# Interface mutations in a 71-residue minibinder modelled against a nuclear transport factor 2 family protein

The target was a nuclear transport factor 2 family protein from *Pseudomonas*.

Target sequence: MNTTEQIESTIRALENKRYDAVMNKNLEELAKLAHPKLSYAHSSGGVDTLEEYLQKINTGFYVYKKIEHPIDSFTILNNIVLVRGEMNGEIIVGGEKKTLKNKTLTVWVYIAEEWRFLSYQPTPTIRMPFIS

Starting binder sequence: QESLFSDSEYVKAIKKLNAEGTEKSQENLKKLIKKLVRRIEAEIEGKPPAATPENAALLAEDERIIAEALQ

The predicted pose of the binder on its target:
């Protein structure tokens, strides 16, 4: 039996594991936490498949230094959990150091007796007031 | 078709290639990463990969890479 508290605790642990995996370049752990049909979006508007994401970590095109990833909320619907949170910190993209400040949506799906992350979407936090 | 190497040997090869960091090891790791994604998909579906000439060639290539990495 999985209560709301049990599911939230499980997903929080899995979020920690996936961020630890990228920061430690643990490709096999990252792959096992993901659904094969992962859609991983970036603030640039590009979207990686699971293979493309793993290859870019493998080659060092993406390097994750220090990432803070607090969770704001969970939405649980049957076998799906939506995680809203933040992804803040320092990365390297194509050899260039970048500072990220994003609100995030991560989608987890329960399939074949495991939770796997299926989708990731960041939204950069606007530092200047919107004037329009 | 049946692999010569266990799951733990496959994972060990990936970890070893990742740690080496050479251009050759990165090329070999790229090939094994592609296979890793396909293996996870098969596990979720509960089906082995189809027995096609393409899949047989991919398996043979993986086995060469794993053997070299684990020497």
């Amino acid at each position: 039996m999985n209560t709301t508290e049990q599911i939230e605790s499980t997903i929080r642990a899995l979020e920690n594991k996936r961020y630890d995996a990228v920061m430690n370049k643990n490709l096999e752990e990252l792959a096992k936490l993901a659904h094969p049909k992962l859609s991983y979006a970036h603030s640039s508007g590009g979207v990686d498949t699971l293979e493309e994401y793993l290859q870019k970590i493998n080659t060092g095109f993406y390097v994750y230094k220090k990432i803070e990833h607090p969770i704001d909320s969970f939405t649980i619907l049957n076998n799906i959990v939506l995680v809203r949170g933040e992804m803040n910190g320092e990365i390297i993209v194509g050899g260039e150091k970048k500072t990220l400040k994003n609100k995030t949506l991560t989608v987890w799906v329960y399939i074949a007796e495991e939770w796997r992350f299926l989708s990731y979407q960041p939204t950069p936090t606007i530092r200047m007031p919107f004037i329009s | 078709q049946e692999s010569l190497f266990s799951d733990s040997e496959y994972v060990k090869a990936i970890k070893k290639l990742n740690a080496e960091g050479t251009e050759k090891s990165q090329e070999n790791l790229k090939k094994l990463i592609k296979k890793l994604v396909r293996r996870i998909e098969a596990e979720i579906e509960g089906k082995p990969p189809a027995a096609t000439p393409e899949n047989a060639a991919l398996l043979a290539e993986d086995e060469r890479i794993i053997a070299e990495a684990l020497q």

The structures and the effects described here were computed at the modelled binding interface; none was measured.

## Helix 1 and the middle of helix 2

Now, when it came to N18D and L36F together, binding to the target was predicted to get far worse, and the parent sequence was kept. In the parent, the binder's N18 side chain hydrogen-bonded to the backbone of target K25, while L36 on helix 2 covered E28 and A31. The model could not place the double mutant with confidence, so its new contacts are unknown. Phenylalanine is larger than leucine and may not have fitted beside A31.

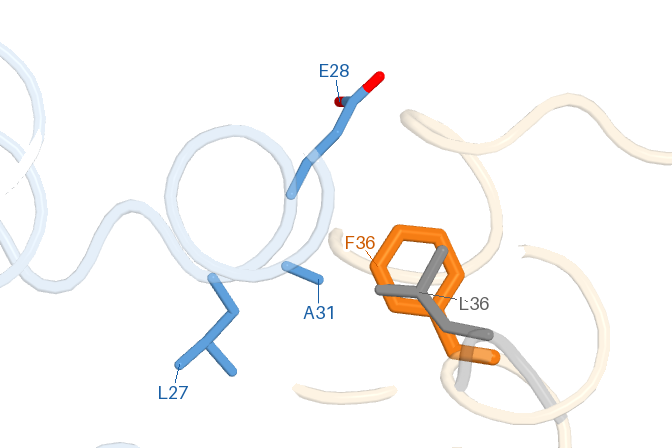
Close-up of L36F near target residues L27, E28 and A31, with the old side chain in gray, the new one in orange and the target in blue. In every panel, a dashed line is a polar contact in that particular model; the description keeps to bonds found in a majority of the models.

The variant carrying I33V, V37K and E41M was predicted to bind the target far worse, so the parent sequence stood. All three positions lie on helix 2. I33 had touched L27, L54, Q55 and N58 of the target, V37 had rested on L50 and E51, and E41 had sat against P36. No trustworthy arrangement emerged for the mutant. One likely factor is that valine, being smaller than isoleucine, would fill less of the space between L27 and L54.

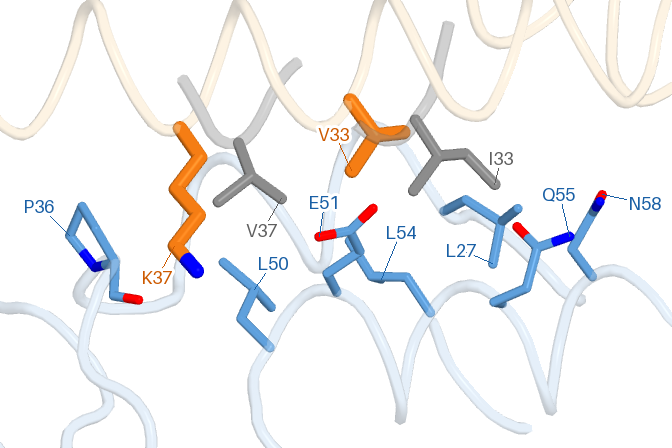
Close-up of I33V and V37K with target residues L27, P36, L50, E51, L54, Q55 and N58.

For L29I with E41Q, binding to the target was predicted to be lower, and the parent sequence was retained. L29 had rested on target N58; I29 made only marginal contact with Q55 and N58. Q41 stayed against P36, as E41 had. Elsewhere, N18 gained a hydrogen bond to N58, but Q26 lost its own to the same residue, I33 left L27 and L36 left E28. The drop is consistent with this net loss of contact, though the two mutations cannot be separated.

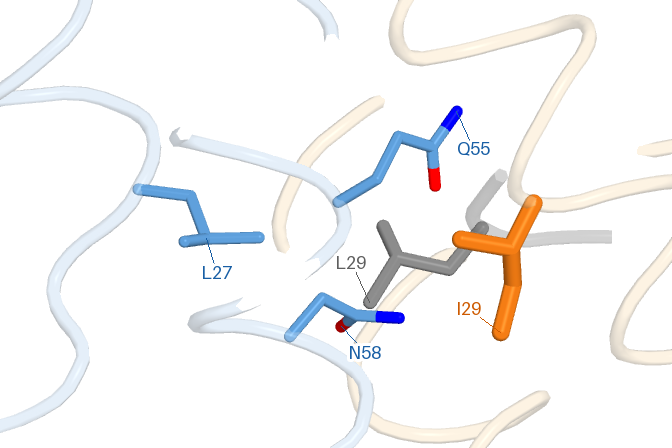
Close-up of L29I with target residues L27, Q55 and N58.

Binding verdict for L4K and E41Q in the binder: predicted to be much worsened, with no change to the parent sequence. L4 sits in the loop before helix 1 and had no steady contact with the target, while E41 touched P36. The model did not settle on a dependable pose, and the earlier contacts do not explain so large a fall.

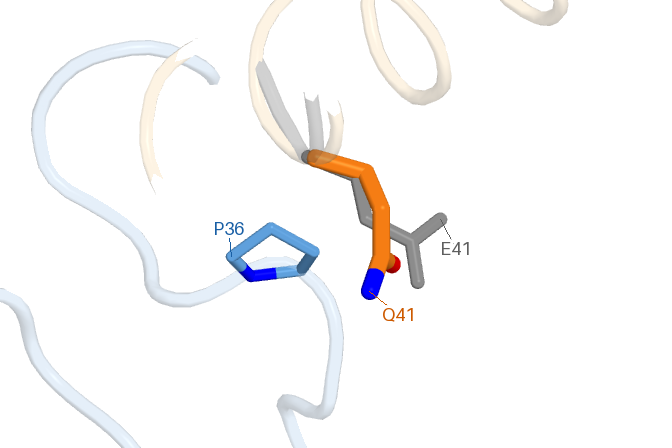
Close-up of E41Q beside target residue P36.

## The C-terminal half of helix 2

Now, when it came to I40Q and I44V, binding to the target was predicted to get better, and this pair became the new parent sequence. I40 had lain against A31, K32 and P36 of the target. Q40 kept all three contacts, and its side chain added hydrogen bonds to the backbone of A31 and A34. V44 still covered P36, I111 and R116 and also reached H35, while the binder's E43 formed a salt bridge with R116. A polar side chain at position 40 probably helped by pairing with exposed backbone, although the two mutations were not tested apart.

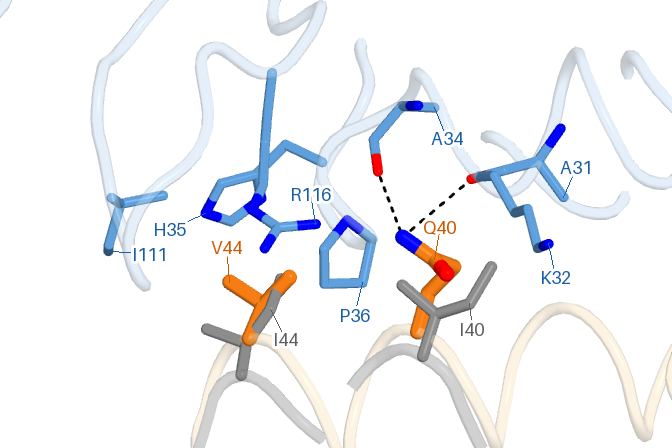
Close-up of I40Q and I44V with target residues A31, K32, A34, H35, P36, I111 and R116.

The V44A and P48S variant was predicted to bind the target far worse, leaving the parent sequence in place. V44 had covered H35, P36, I111 and R116; P48, in the loop after helix 2, had no lasting contact. The mutant's pose was too uncertain to read. Alanine is smaller than valine and would probably have left I111 and P36 less well covered.

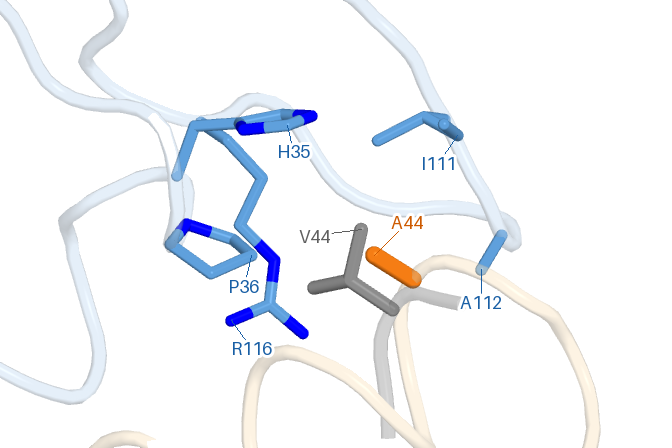
Close-up of V44A with target residues H35, P36, I111, A112 and R116.

For L29E with Q40R, binding to the target was predicted to be higher, and both mutations were carried into the parent sequence. In place of leucine's contact with N58, E29 formed a hydrogen bond to that residue. R40 lost glutamine's hydrogen bonds and its contact with K32, but stayed against A31 and P36. The whole pose shifted: V11 now met L27, the K15 side chain hydrogen-bonded to the backbone of K25, and I33 exchanged L27 and N58 for E51. K30 also lost a backbone hydrogen bond to Q55. A polar group facing polar N58 is a plausible gain, but the shift prevents credit going to either mutation.

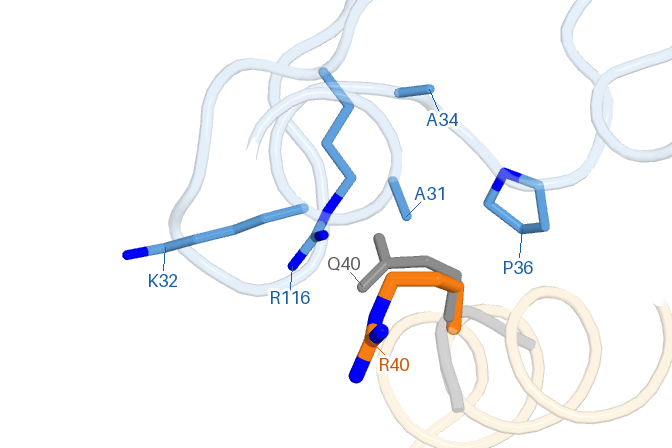
Close-up of Q40R with target residues A31, K32, A34, P36 and R116.

## Helix 1 against the loop, and position 40

Binding verdict for I14L, K15S and R40Q in the binder: predicted to be much worsened, so the parent sequence was unchanged. I14 had only grazed L27 and N58, K15 had hydrogen-bonded to the backbone of K25, and R40 had rested on A31 and P36. The model gave no reliable placement. Serine is much shorter than lysine and probably could not have kept the link to K25. Glutamine had served at position 40 in an earlier parent, but that was in a different pose.

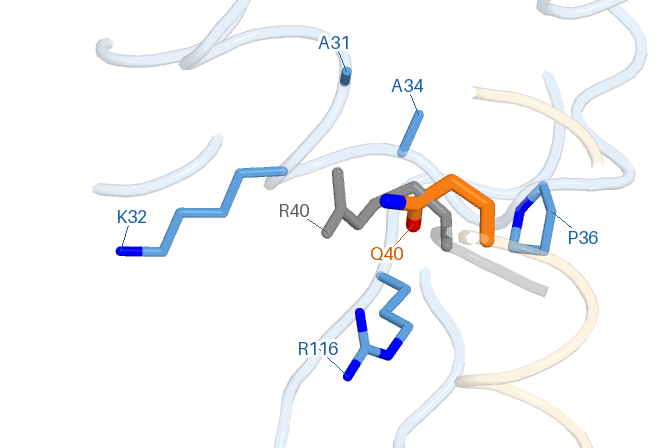
Close-up of R40Q, laid onto the earlier design's pose, with target residues A31, K32, A34, P36 and R116.

Now, when it came to K30Q, L36F and E41D, binding to the target was predicted to get far worse, and the parent sequence was kept. These helix 2 residues had touched Q55, A31 and P36 of the target, respectively. The mutant complex could not be modelled with confidence. Phenylalanine's extra bulk beside A31 is again a possible cause, but L36F had companions in both candidates that carried it.

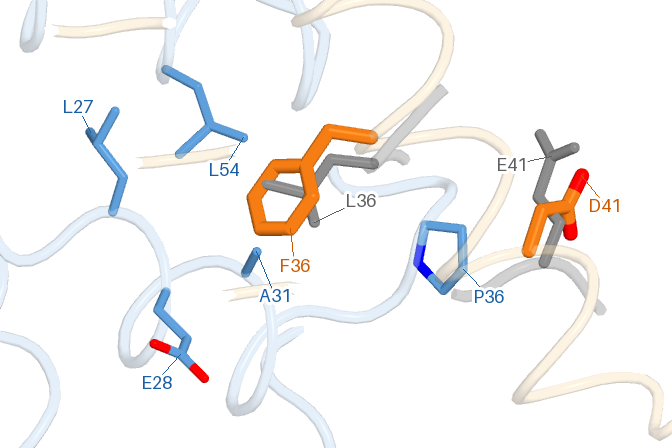
Close-up of L36F and E41D with target residues L27, E28, A31, P36 and L54.

The E9D, E41Q and I66V variant was predicted to bind the target better, and it became the new parent sequence. Residues 9, on helix 1, and 66, on helix 3, had no steady target contact before or after. Q41 kept glutamate's place against P36. D7 came to rest on E28, while L36 lost A31. Proline cannot make use of glutamate's charge, so a neutral side chain may suit this spot equally well; the contacts do not show which mutation mattered.

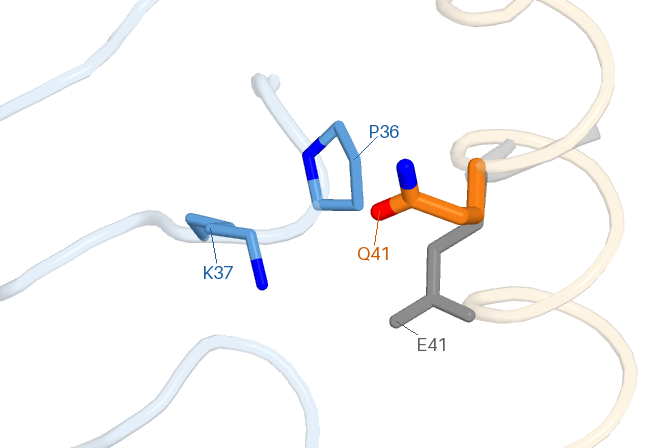
Close-up of E41Q with target residues P36 and K37.

## Helix 1 near E28 and the N58–T59 edge

For D7M with N18V, binding to the target was predicted to be far lower, and the parent sequence remained. M7 touched A31 and K32 as well as aspartate's partner, E28. N18 had hydrogen-bonded to the backbone of N58 and lain against N58 and T59; V18 kept only T59. The backbone of I14 gained a hydrogen bond to N58, and the R40 side chain gained two, to the backbone of A31 and K32. R40 lost P36, however, and the salt bridge between E43 and R116 disappeared. Valine's nonpolar side chain could not replace the hydrogen bond of N18, which probably contributed.

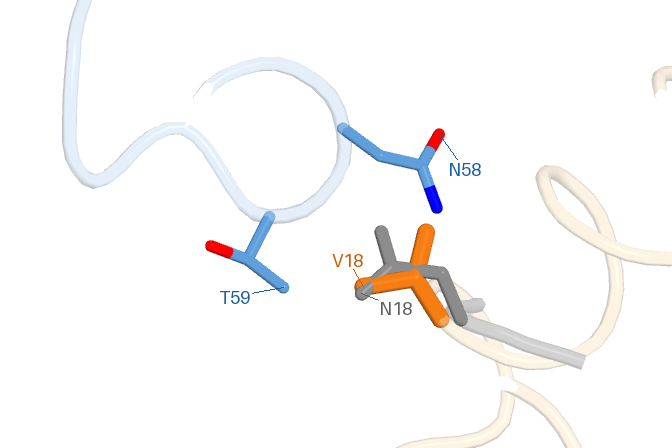
Close-up of N18V with target residues N58 and T59.

Binding verdict for D7N and E29Q in the binder: predicted to be worsened, with the parent sequence retained. N7 no longer held a steady contact with E28, whereas Q29 preserved the hydrogen bond to N58. The R40 side chain gained hydrogen bonds to the backbone of A31 and K32, but its positive charge came close to that of target R116. V11 also left L27, N18 left T59 and V37 left P36. The lower ranking may reflect these lost contacts, since the hydrogen bond at position 29 survived.

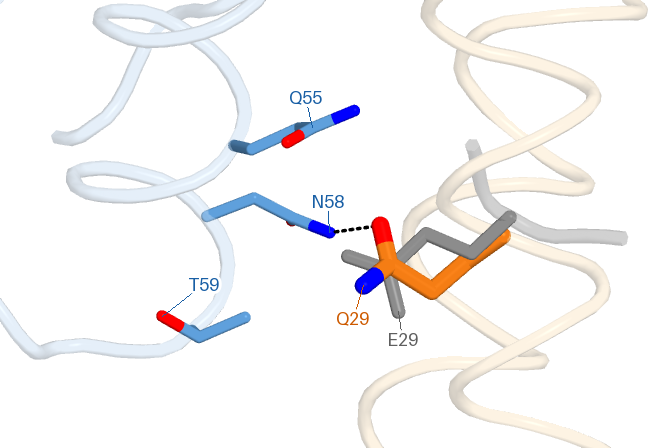
Close-up of E29Q with target residues Q55, N58 and T59.

Now, when it came to D7E, E29Y and V44I, binding to the target was predicted to get far worse, and the parent sequence stood. E7 stayed against E28. I44 kept valine's contacts with P36, I111 and R116 and added H35, while R40 gained K32. The visible loss was at position 29, where the large aromatic side chain of Y29 rested on T59 and the hydrogen bond to N58 was gone. That may have contributed, but the contacts do not account for the size of the fall.

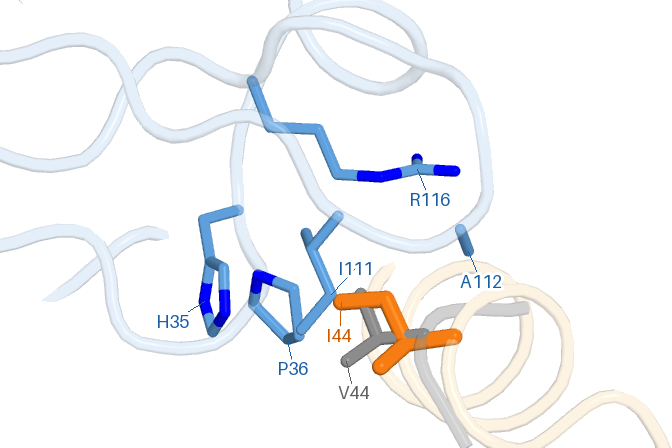
Close-up of V44I with target residues H35, P36, I111, A112 and R116.

## The helix 2 face toward L50 and E51

The K34M and V37T variant was predicted to bind the target worse, so the parent sequence was kept. K34 had lain along E51, which M34 scarcely reached. T37 held on to L50 and E51 and gained a hydrogen bond to E51, but lost valine's contact with P36. Methionine carries no charge to attract the acidic E51, a likely part of the decline.

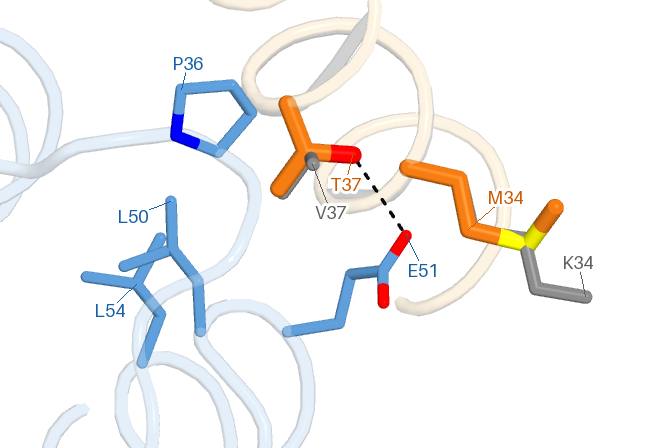
Close-up of V37T and K34M with target residues P36, L50, E51 and L54.

For V11K, K34R and Q41Y, binding to the target was predicted to be far lower, and the parent sequence did not change. K11 kept E28 but lost L27. R34 formed a salt bridge with E51, and Y41 reached K37 as well as P36. I33 regained L27 but lost E51, and the backbone of K30 hydrogen-bonded to Q55. Against these gains, N18 left T59, V37 left P36, and D7 came close to the like charge of E28. Charged lysine is a poorer match than valine for greasy L27, which may have outweighed the new salt bridge.

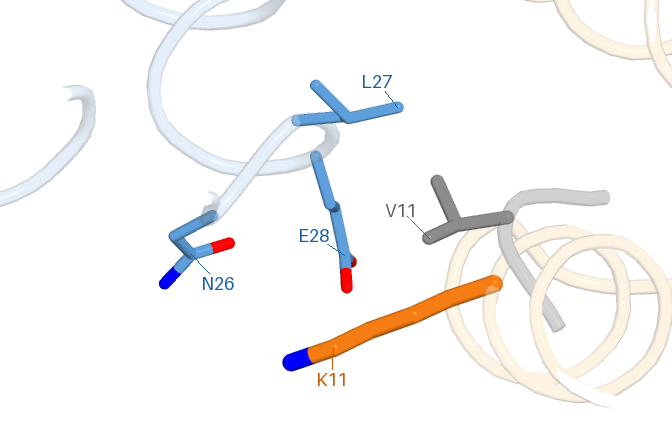
Close-up of V11K with target residues N26, L27 and E28.

Binding verdict for K15H, V37N and R40N in the binder: predicted to be much worsened, leaving the parent sequence as it was. K15 had made slight contact with K25 and N58, V37 had covered P36, L50 and E51, and R40 had rested on A31 and P36. The mutant had no dependable pose. Asparagine is polar and would probably cover L50 and P36 less favorably than valine.

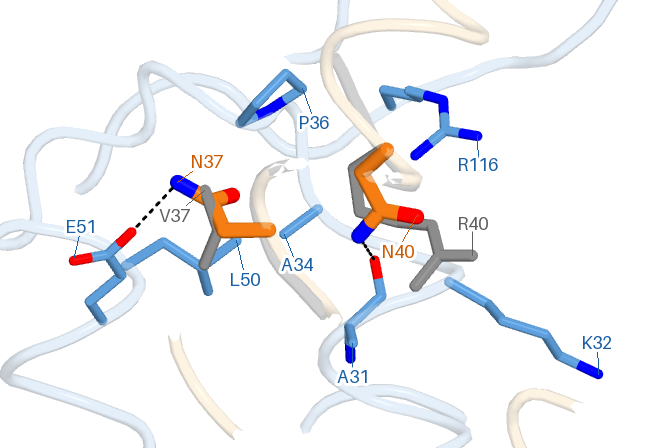
Close-up of V37N and R40N with target residues A31, K32, A34, P36, L50, E51 and R116.

## Helix 1 and position 30

Now, when it came to V11A, K30E and R40V, binding to the target was predicted to get far worse, and the parent sequence was retained. V11 had touched L27 and E28, K30 had lain on Q55, and R40 had rested on A31 and P36. The model reached no firm placement. Alanine offers less nonpolar surface to L27 than valine does, one possible contribution among three changes.

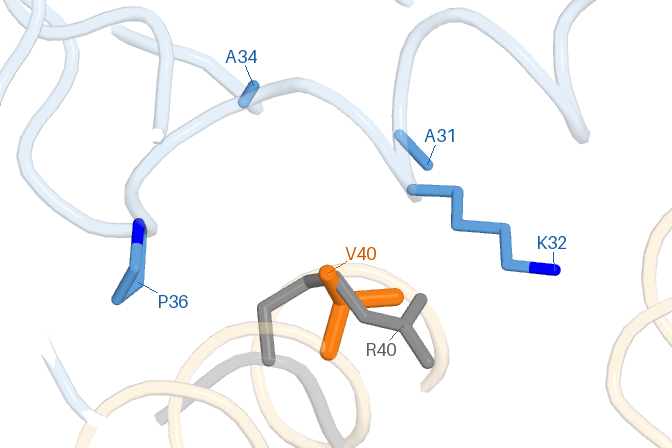
Close-up of R40V, laid onto the earlier design's pose, with target residues A31, K32, A34 and P36.

The S8D and K30Q variant was predicted to bind the target worse, and the parent sequence was kept. S8 on helix 1 had only brushed E28; D8 put a second negative charge near it. Q30 stayed against Q55, as lysine had. Repulsion between D8 and E28 is the simplest explanation, though the loss of lysine's charge cannot be excluded.

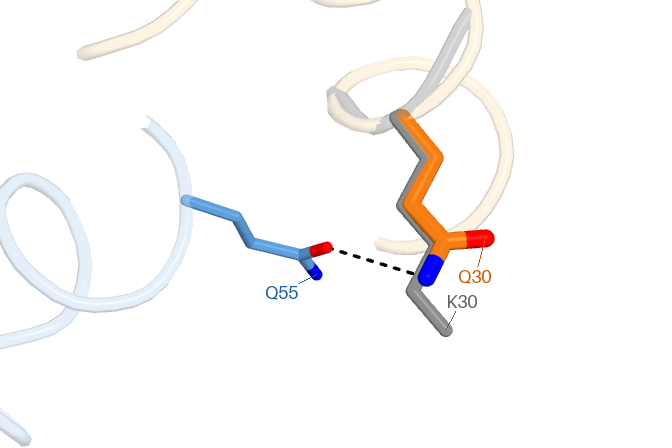
Close-up of K30Q beside target residue Q55.

For D7M with K34N, binding to the target was predicted to be far lower, and the parent sequence stood. M7 made only faint contact with E28 and K32. N34 still touched E51 and added a hydrogen bond to it, and the R40 side chain gained K32 and hydrogen bonds to the backbone of A31 and K32. V37 lost P36, however, and the salt bridge between E43 and R116 was broken. Losing that pairing of opposite charges may have cost more than the new hydrogen bonds returned.

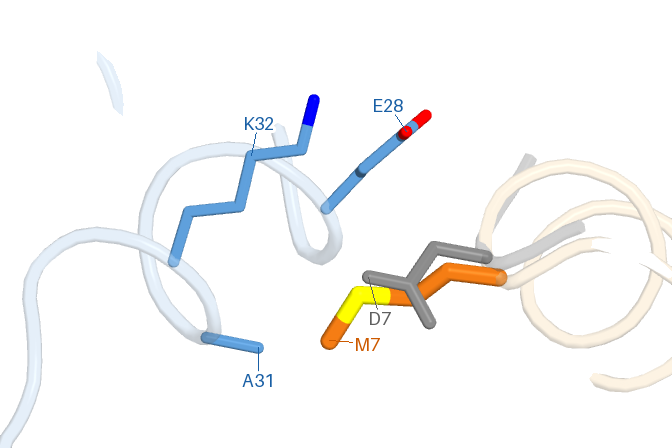
Close-up of D7M with target residues E28, A31 and K32.

## The best design overall

The best design was the parent sequence established by E9D, E41Q and I66V. Relative to the start it carried E9D, L29E, I40R, E41Q, I44V and I66V, and its predicted binding was far better.

Best binder sequence: QESLFSDSDYVKAIKKLNAEGTEKSQENEKKLIKKLVRRRQAEVEGKPPAATPENAALLAEDERIVAEALQ

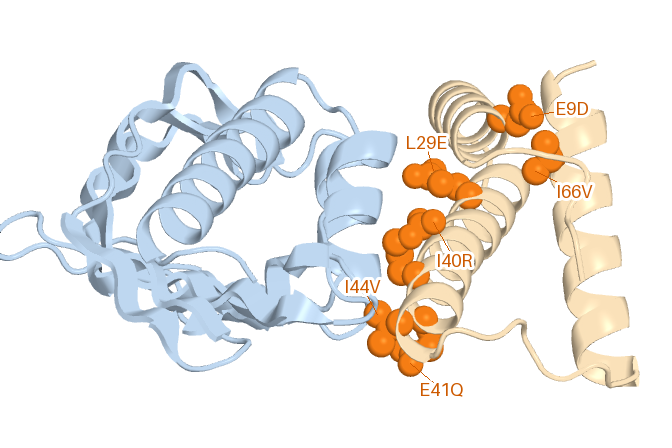
The whole complex, with the target in pale blue, the binder in pale orange and the side chains that differ from the start shown as orange spheres.

## What this target wants from a binder

Every candidate combined at least two mutations, so these lessons describe what the predictions favored, not proven effects of single residues.

Helix 2 carried most of the interface. Its nonpolar positions favored side chains of medium size: isoleucine at 33, against L54 and Q55, and valine at 37, against P36, L50 and E51. Lysine, threonine and asparagine at 37 all appeared in lower-ranked candidates. At 44, facing P36, I111 and R116, valine was favored; alanine probably covered too little, and the case against isoleucine is less clear. Phenylalanine at 36 is best avoided.

Polar positions needed more specific partners. Glutamate at 29 could hydrogen-bond to N58, and E43 could pair with R116. Lysine at 34 suited acidic E51, yet arginine and asparagine came with large losses despite forming polar links there, so one new bond was no guarantee. At 40, both glutamine and arginine featured in improvements, with the better choice depending on the pose. Glutamine at 41 was compatible with P36, although it also appeared in two candidates that ranked lower. Lysine at 30 was favored over glutamine or glutamate, with its partners' effects unresolved.

On helix 1, the predictions favored valine at 11 for L27 and E28, and asparagine at 18 for the N58–T59 edge. Aspartate at 7 was favored over methionine, asparagine and glutamate, though its contact with acidic E28 does not explain why. Further negative charge near E28 is best avoided, as are changes that break the E43–R116 salt bridge or pull V37 away from P36.